# Antibody variants against proteasome assembly chaperone 3

The target is proteasome assembly chaperone 3: MENQREIITKPIELSFPLPLAPETQVRVQLTIRAKYILLYLTTTSIGDTSVLPPLGSFVYALPDRINTTQTISTPLCQNEYSIDLTTRLAKIFARKSQKPVYVGNSISFASAGMGGTSEEEIEGLRMIVGTVMKEIDSHESSA

The starting antibody Fv, numbered sequentially along each chain: VH: QITLKESGPTLVKPTQTLTLTCTVSGFSLTRYRDHWIRQPPGKALEWLGVINYAGITNYNAAFMSRLTITKDNSKNQVVLTMNNMDPVDTATYYCARSDGSSFYFSYWGQGTLVTVSS VL: DIQMTQSPSSLSASVGDRVTITCKASQDIDAYLAWYQQKPGKAPKLLIYDAATRYTGVPDRFSGSGYGTDFTFTISSLQPEDIATYFCQQDYQIPFTFGQGTKLEIK

The predicted pose of the binder on its target:
Amino acid sequence: MENQREIITKPIELSFPLPLAPETQVRVQLTIRAKYILLYLTTTSIGDTSVLPPLGSFVYALPDRINTTQTISTPLCQNEYSIDLTTRLAKIFARKSQKPVYVGNSISFASAGMGGTSEEEIEGLRMIVGTVMKEIDSHESSA
Amino acid sequence: QITLKESGPTLVKPTQTLTLTCTVSGFSLTRYRDHWIRQPPGKALEWLGVINYAGITNYNAAFMSRLTITKDNSKNQVVLTMNNMDPVDTATYYCARSDGSSFYFSYWGQGTLVTVSS
Amino acid sequence: DIQMTQSPSSLSASVGDRVTITCKASQDIDAYLAWYQQKPGKAPKLLIYDAATRYTGVPDRFSGSGYGTDFTFTISSLQPEDIATYFCQQDYQIPFTFGQGTKLEIK
Repeated sequence: MENQREIITKPIELSFPLPLAPETQVRVQLTIRAKYILLYLTTTSIGDTSVLPPLGSFVYALPDRINTTQTISTPLCQNEYSIDLTTRLAKIFARKSQKPVYVGNSISFASAGMGGTSEEEIEGLRMIVGTVMKEIDSHESSA
Repeated sequence: QITLKESGPTLVKPTQTLTLTCTVSGFSLTRYRDHWIRQPPGKALEWLGVINYAGITNYNAAFMSRLTITKDNSKNQVVLTMNNMDPVDTATYYCARSDGSSFYFSYWGQGTLVTVSS
Repeated sequence: DIQMTQSPSSLSASVGDRVTITCKASQDIDAYLAWYQQKPGKAPKLLIYDAATRYTGVPDRFSGSGYGTDFTFTISSLQPEDIATYFCQQDYQIPFTFGQGTKLEIK
């Protein structure tokens, strides 16, 4: 007798400092489902717990069914400061996970003085992708 | 229409300081990164550095000791200064824009050849 | 620094031929790779980014593939106007580095 049950998966919550700007914390809420992934990302400064994160961008992306190394994305909510990073994250995660992905993002690299350096942004992106994919891969292995 | 144009001297003597200006049009330097990239004759491109929307720079470590990139957002200008020029620095110098969170270069200037010789 | 090594350094082919150029990174760069076309005396032109995505307005005959360290650029049916030098670039980390180029000539 097989019972199918709806599995309610609690969001996975992650927090880690940016590698080249440790005063800035990346906060991640990750929901992994059989057919899609939902990801929310933001940054907070150490010692600034009273500030609400700004509204970010929200992007849907999925692998192209014919050319699986390519992705298709559609912005669902756009913010001029975050739309480019949000789109890139959504496409990266869709390609790497081979699942539809929803990404909400309000990450800011500006919390380090006058703004983050280009190197800080590059290294931050790499750590975000690596950390989130490690969680996704770990979840896939145990399922 | 997005354009970038390099201007400055085409001949520099060894030990002198090179100053090149990149004048941009069709976009704001407060929103996009500008890069300097050079190409010695017949050789691979070499990335020199970047200045971001906030005016913060990163340099290729190989050039860091003699390289400065600055900008003036109101004049739409990005300036490269390279000290102590040597004949091996003879190259075509380009400015280029990278988009969003990416660091590939979708827009390039025409380039300016700088010759370093006595 | 990440070294980008292209093969071959030069290539001669006929119109209509399939042309393949490879680029190898000295470490894993995921898909953070772009391909450019450069004609003599001109600035480079972006063709492919993120390893496999064609830039706007780039003809379908140009394609890219690869992941990690090994990347391939293909022209499916060579046209006379494709005479140029082609090179790859990693945008995985600073300093951004370029392959030495592959000069493509028509027989």

All structures and binding outcomes here are computed predictions, not measurements.

## The CDR2 loops and their neighbours

The first step is heavy-chain N52L, replacing an asparagine that hydrogen-bonds to the backbone of target G116. The predicted consequence for complex formation is a large loss. No reliable pose emerges, plausibly because leucine's side chain cannot make that bond.

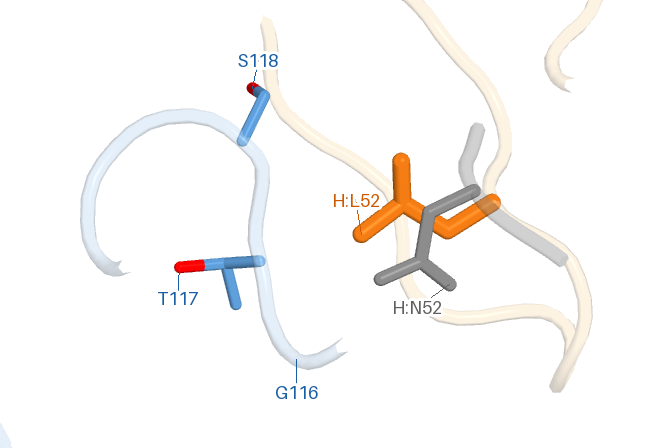
Heavy-chain N52L, old side chain gray and new orange, beside target G116, T117 and S118 in blue. Dashes in these pictures mark polar contacts in a single prediction; the text follows the consensus of the predictions, so the two can differ.

Light-chain T53D changes a threonine with no lasting target contact. With it, the modelled binder appears to bind more tightly, and becomes the template. The aspartate hydrogen-bonds to target T71 and forms a salt bridge with R95. This apparently outweighs two lost light-chain links, D30 to target R95 and Y67 to target K96.

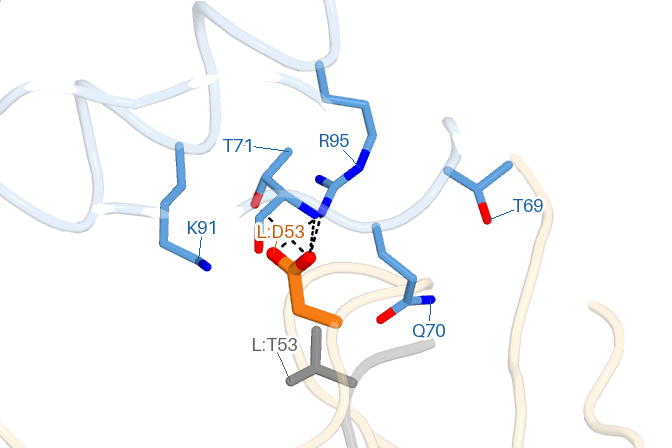
Light-chain T53D near target T71, K91 and R95.

Heavy-chain F103R replaces a ring resting on target S118 and I122, while light-chain D53E lengthens the new partner of target T71 and R95. Together they are a major setback for predicted binding. The complex cannot be placed confidently. A charge against hydrophobic target I122 may be responsible, though neither edit is isolated.

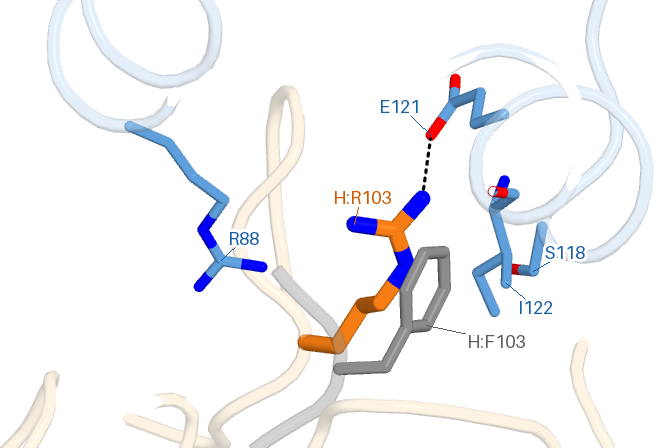
Heavy-chain F103R near target S118 and I122.

Heavy-chain N52L returns beside target G116, now with light-chain D30R, which reverses a charge paired with target K96. Against the template, this variant loses heavily on predicted affinity and has no dependable pose. The leucine alone did as much earlier, so the arginine's effect is unknown.

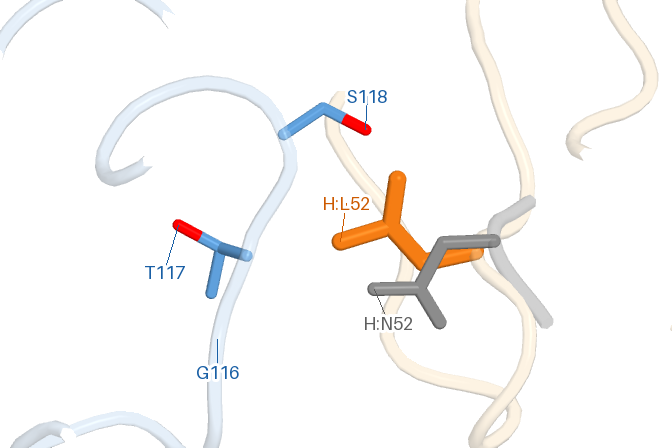
Heavy-chain N52L, laid onto the earlier design's pose, near target G116 and T117.

## CDR-H1 and the CDR3 loops

Heavy-chain R31S removes a salt bridge to target E80 and packing against Y81, while light-chain Q93K alters a residue grazing target I122 and R126. Predicted complex formation hardly changes, and the template stays. The serine makes no stable contact and the lysine remains marginal, but light-chain Y67 regains its bond to target K96. The arginine's bridge seems dispensable.

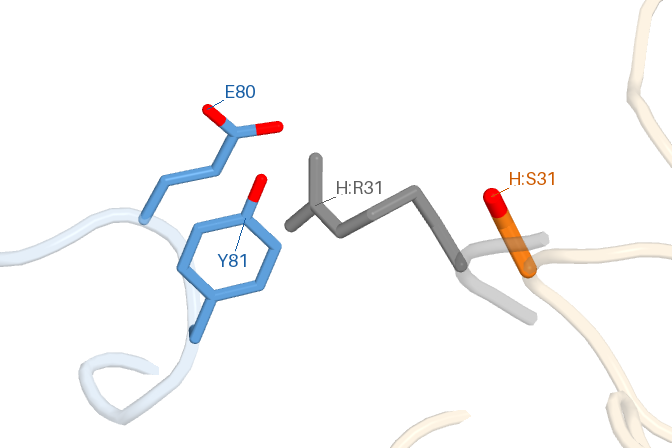
Heavy-chain R31S near target E80 and Y81.

Light-chain Q93F changes that same glutamine, and light-chain F96W enlarges a ring lying against target I122. With both, the modelled binder appears to bind far less tightly. There is no trustworthy pose to inspect, but two bulkier side chains may overcrowd this spot.

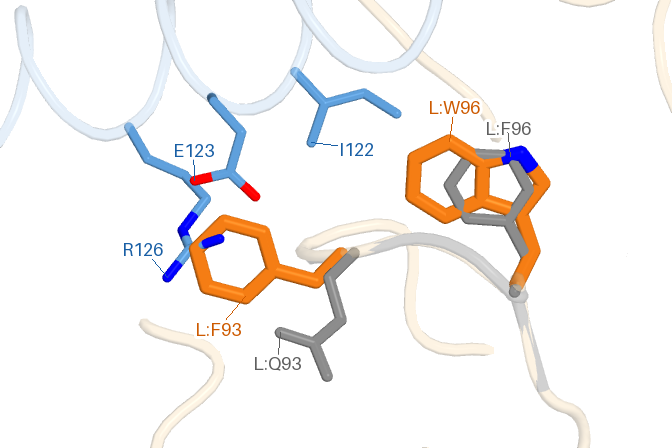
Light-chain Q93F and F96W, laid onto the earlier design's pose, near target I122 and R126.

Heavy-chain F103T shrinks the residue on target S118 and I122, and light-chain R54H changes one whose backbone bonds to target Q70. The pair is about neutral for predicted binding and is not kept. Threonine still meets target I122, which may suffice, while histidine only brushes Q70. Packing against target R88 passes from light-chain Y32 to heavy-chain Y104.

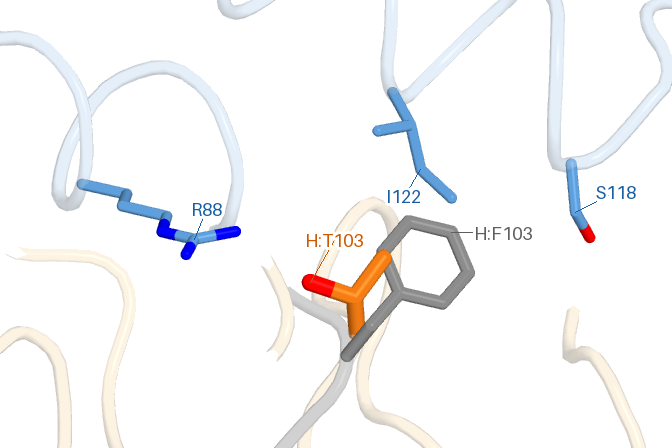
Heavy-chain F103T near target R88, S118 and I122.

## Around target R88, K91 and R95

Heavy-chain R31L replaces the partner of target E80 and Y81. It comes with light-chain A52E, where alanine touches target T69 and bonds through its backbone to Q70. The variant loses to the template on predicted affinity. Leucine finds no steady partner. Glutamate bridges to target K91 and R95, but light-chain D53 loses its own bridge to R95, so the adjacent acids may compete.

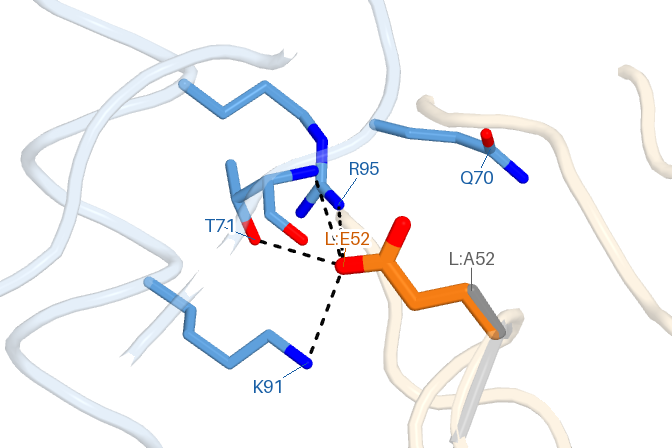
Light-chain A52E, with the old binder laid onto the new pose, near target K91 and R95.

Heavy-chain Y104W and light-chain Y32F change two tyrosines at target R88, the first skimming it and the second packed against it. The predicted result is a gain in complex formation, and both edits enter the template. Tryptophan now lies against target R88 and phenylalanine against R126. The rings may help by each covering a different arginine.

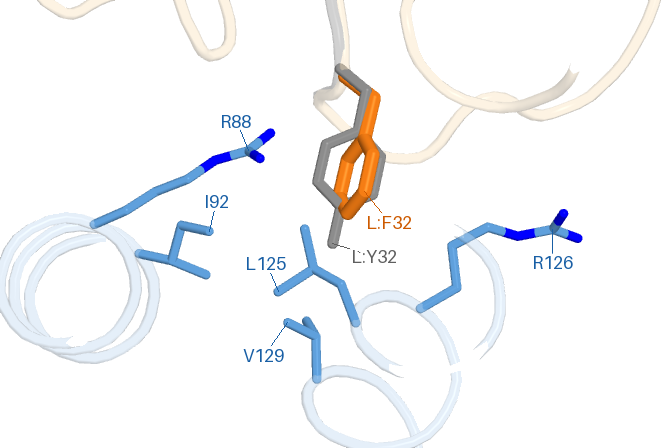
Light-chain Y32F near target R88 and R126.

Light-chain F32Y restores the hydroxyl to the ring on target R126, and light-chain D91N neutralizes a salt-bridge partner of target R88. The modelled binder appears to bind about as tightly, so the template stands. Tyrosine keeps the packing, while asparagine makes little contact. New contacts from heavy-chain S101 and F103 to target E121 may offset the missing bridge.

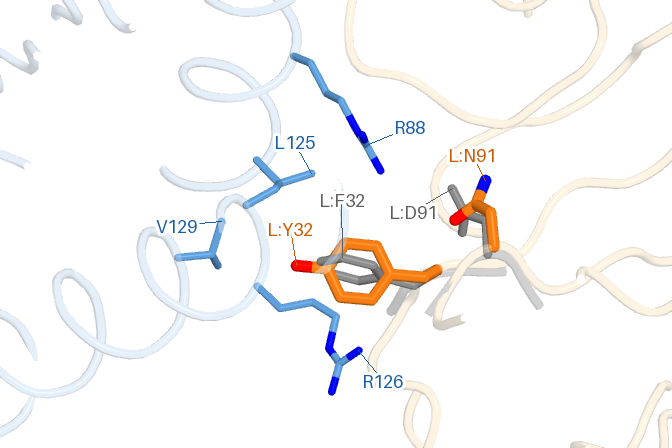
Light-chain F32Y and D91N near target R88 and R126.

Heavy-chain F103R, at target S118 and I122, is next paired with light-chain F32Y, at target R126. This is a severe setback for predicted binding, leaving no convincing pose. Since the tyrosine was just tolerated and both arginine-bearing variants fare badly, the arginine is the likelier cause.

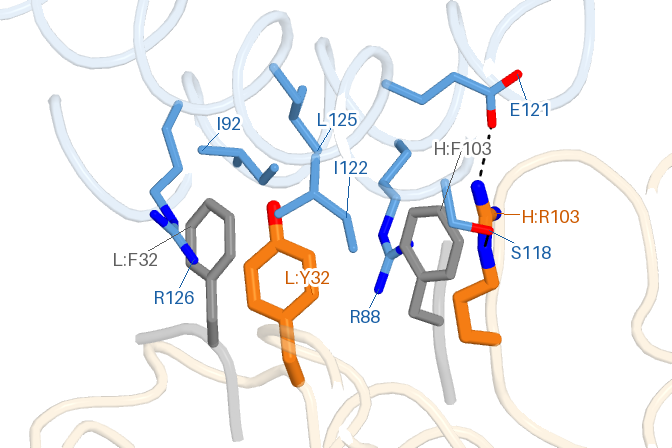
Light-chain F32Y and heavy-chain F103R near target S118, I122 and R126.

Heavy-chain S101R replaces a serine that touches target L85 and bonds through its backbone to R88. Light-chain D53N removes the charge facing target T71, K91 and R95. The variant roughly ties on predicted affinity and is set aside. Arginine bridges to target E121, asparagine hydrogen-bonds to target R95, and light-chain Y49 bonds to target K91, perhaps balancing the lost contacts.

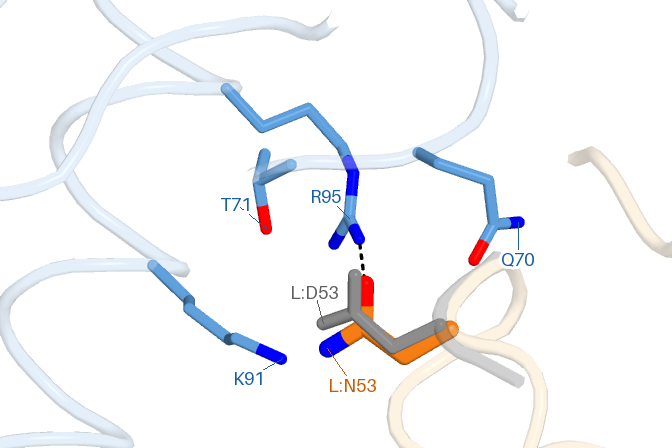
Light-chain D53N near target T71, K91 and R95.

## Along target G116 to G130

Heavy-chain F103M swaps the ring on target S118 and I122 for a flexible chain, and light-chain D91Y replaces an acid paired with target R88. They make little difference to predicted complex formation, and neither is retained. Methionine preserves both contacts, suggesting that nonpolar character matters more than a ring. Tyrosine scarcely reaches the target.

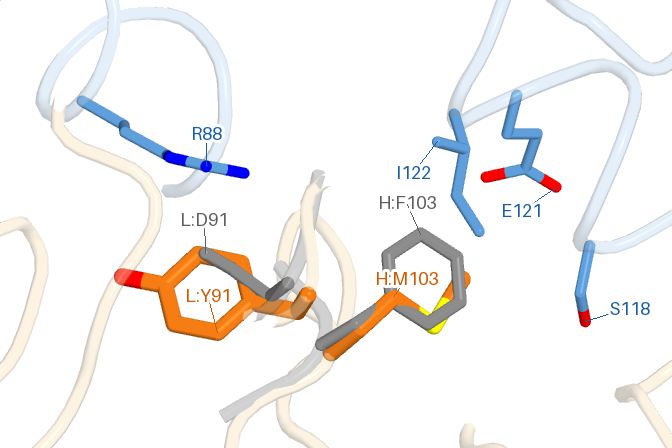
Heavy-chain F103M and light-chain D91Y near target R88, S118 and I122.

Light-chain D30L removes the salt bridge to target K96, and light-chain Y92A removes a side chain that packs against and hydrogen-bonds to target R126. With these edits, the modelled binder appears to bind more tightly, and becomes the template. Leucine settles on target R126, V129 and G130, while alanine keeps a backbone bond to R126. Light-chain A31, F32 and Y67 gain packing, though light-chain D53 loses its bond to target T71. The pair may allow a closer hydrophobic fit.

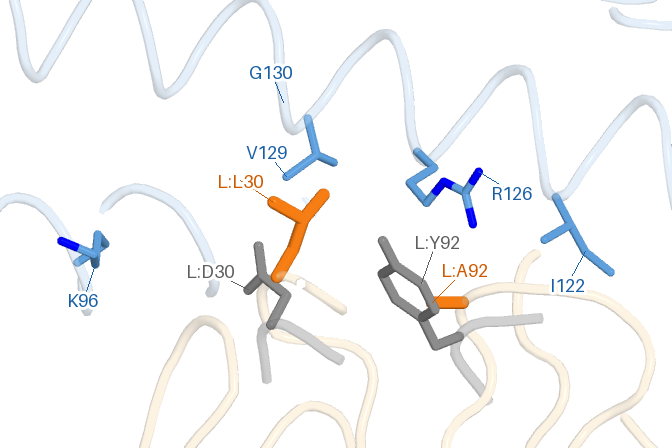
Light-chain D30L and Y92A near target K96, R126, V129 and G130.

Heavy-chain N52Y replaces the asparagine bonded to target G116, and heavy-chain S102W enlarges a serine just reaching target R88. They are a setback for predicted binding. Tyrosine contacts target T117 and S118, and tryptophan contacts target D84 and R88. However, heavy-chain N58 loses its bonds to the backbone of target S118 and E119, suggesting that the added bulk displaces useful bonds.

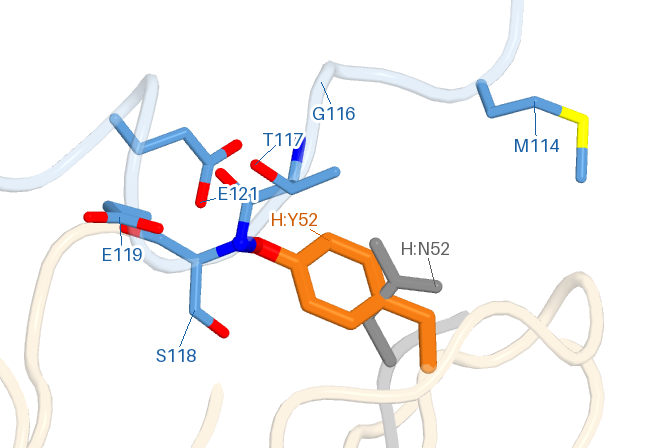
Heavy-chain N52Y near target G116, T117, S118 and E119.

## The whole interface

The best design carries heavy-chain Y104W and light-chain D30L, Y32F, T53D and Y92A. Its predicted binding is far better than the start's, with a confidently modelled interface.

Its sequence: VH: QITLKESGPTLVKPTQTLTLTCTVSGFSLTRYRDHWIRQPPGKALEWLGVINYAGITNYNAAFMSRLTITKDNSKNQVVLTMNNMDPVDTATYYCARSDGSSFWFSYWGQGTLVTVSS VL: DIQMTQSPSSLSASVGDRVTITCKASQDILAFLAWYQQKPGKAPKLLIYDAADRYTGVPDRFSGSGYGTDFTFTISSLQPEDIATYFCQQDAQIPFTFGQGTKLEIK

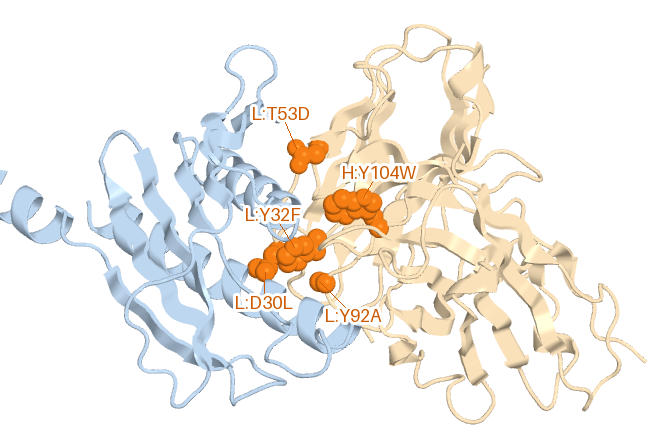
The final complex, target pale blue and binder pale orange, with side chains that differ from the start as orange spheres.

The predictions favor acids at light-chain 50 and 53 facing target R88, K91 and R95, whereas the salt bridges from light-chain D91 and heavy-chain R31 appear replaceable. Around target R126 and V129, they favor nonpolar light-chain L30 and F32, introduced with small light-chain A92 and large aromatic heavy-chain W104 respectively, so credit belongs to the pairs.

They also favor uncharged packing on target I122 from light-chain I94 and F96 and heavy-chain 103, where methionine or threonine can stand in for phenylalanine. Compact, polar heavy-chain N52 and N58 suit the target backbone from G116 to E119.

They disfavor leucine at heavy-chain 52, probably arginine at heavy-chain 103, and possibly an extra acid at light-chain 52, along with paired bulky replacements at light-chain 93 and 96 or heavy-chain 52 and 102.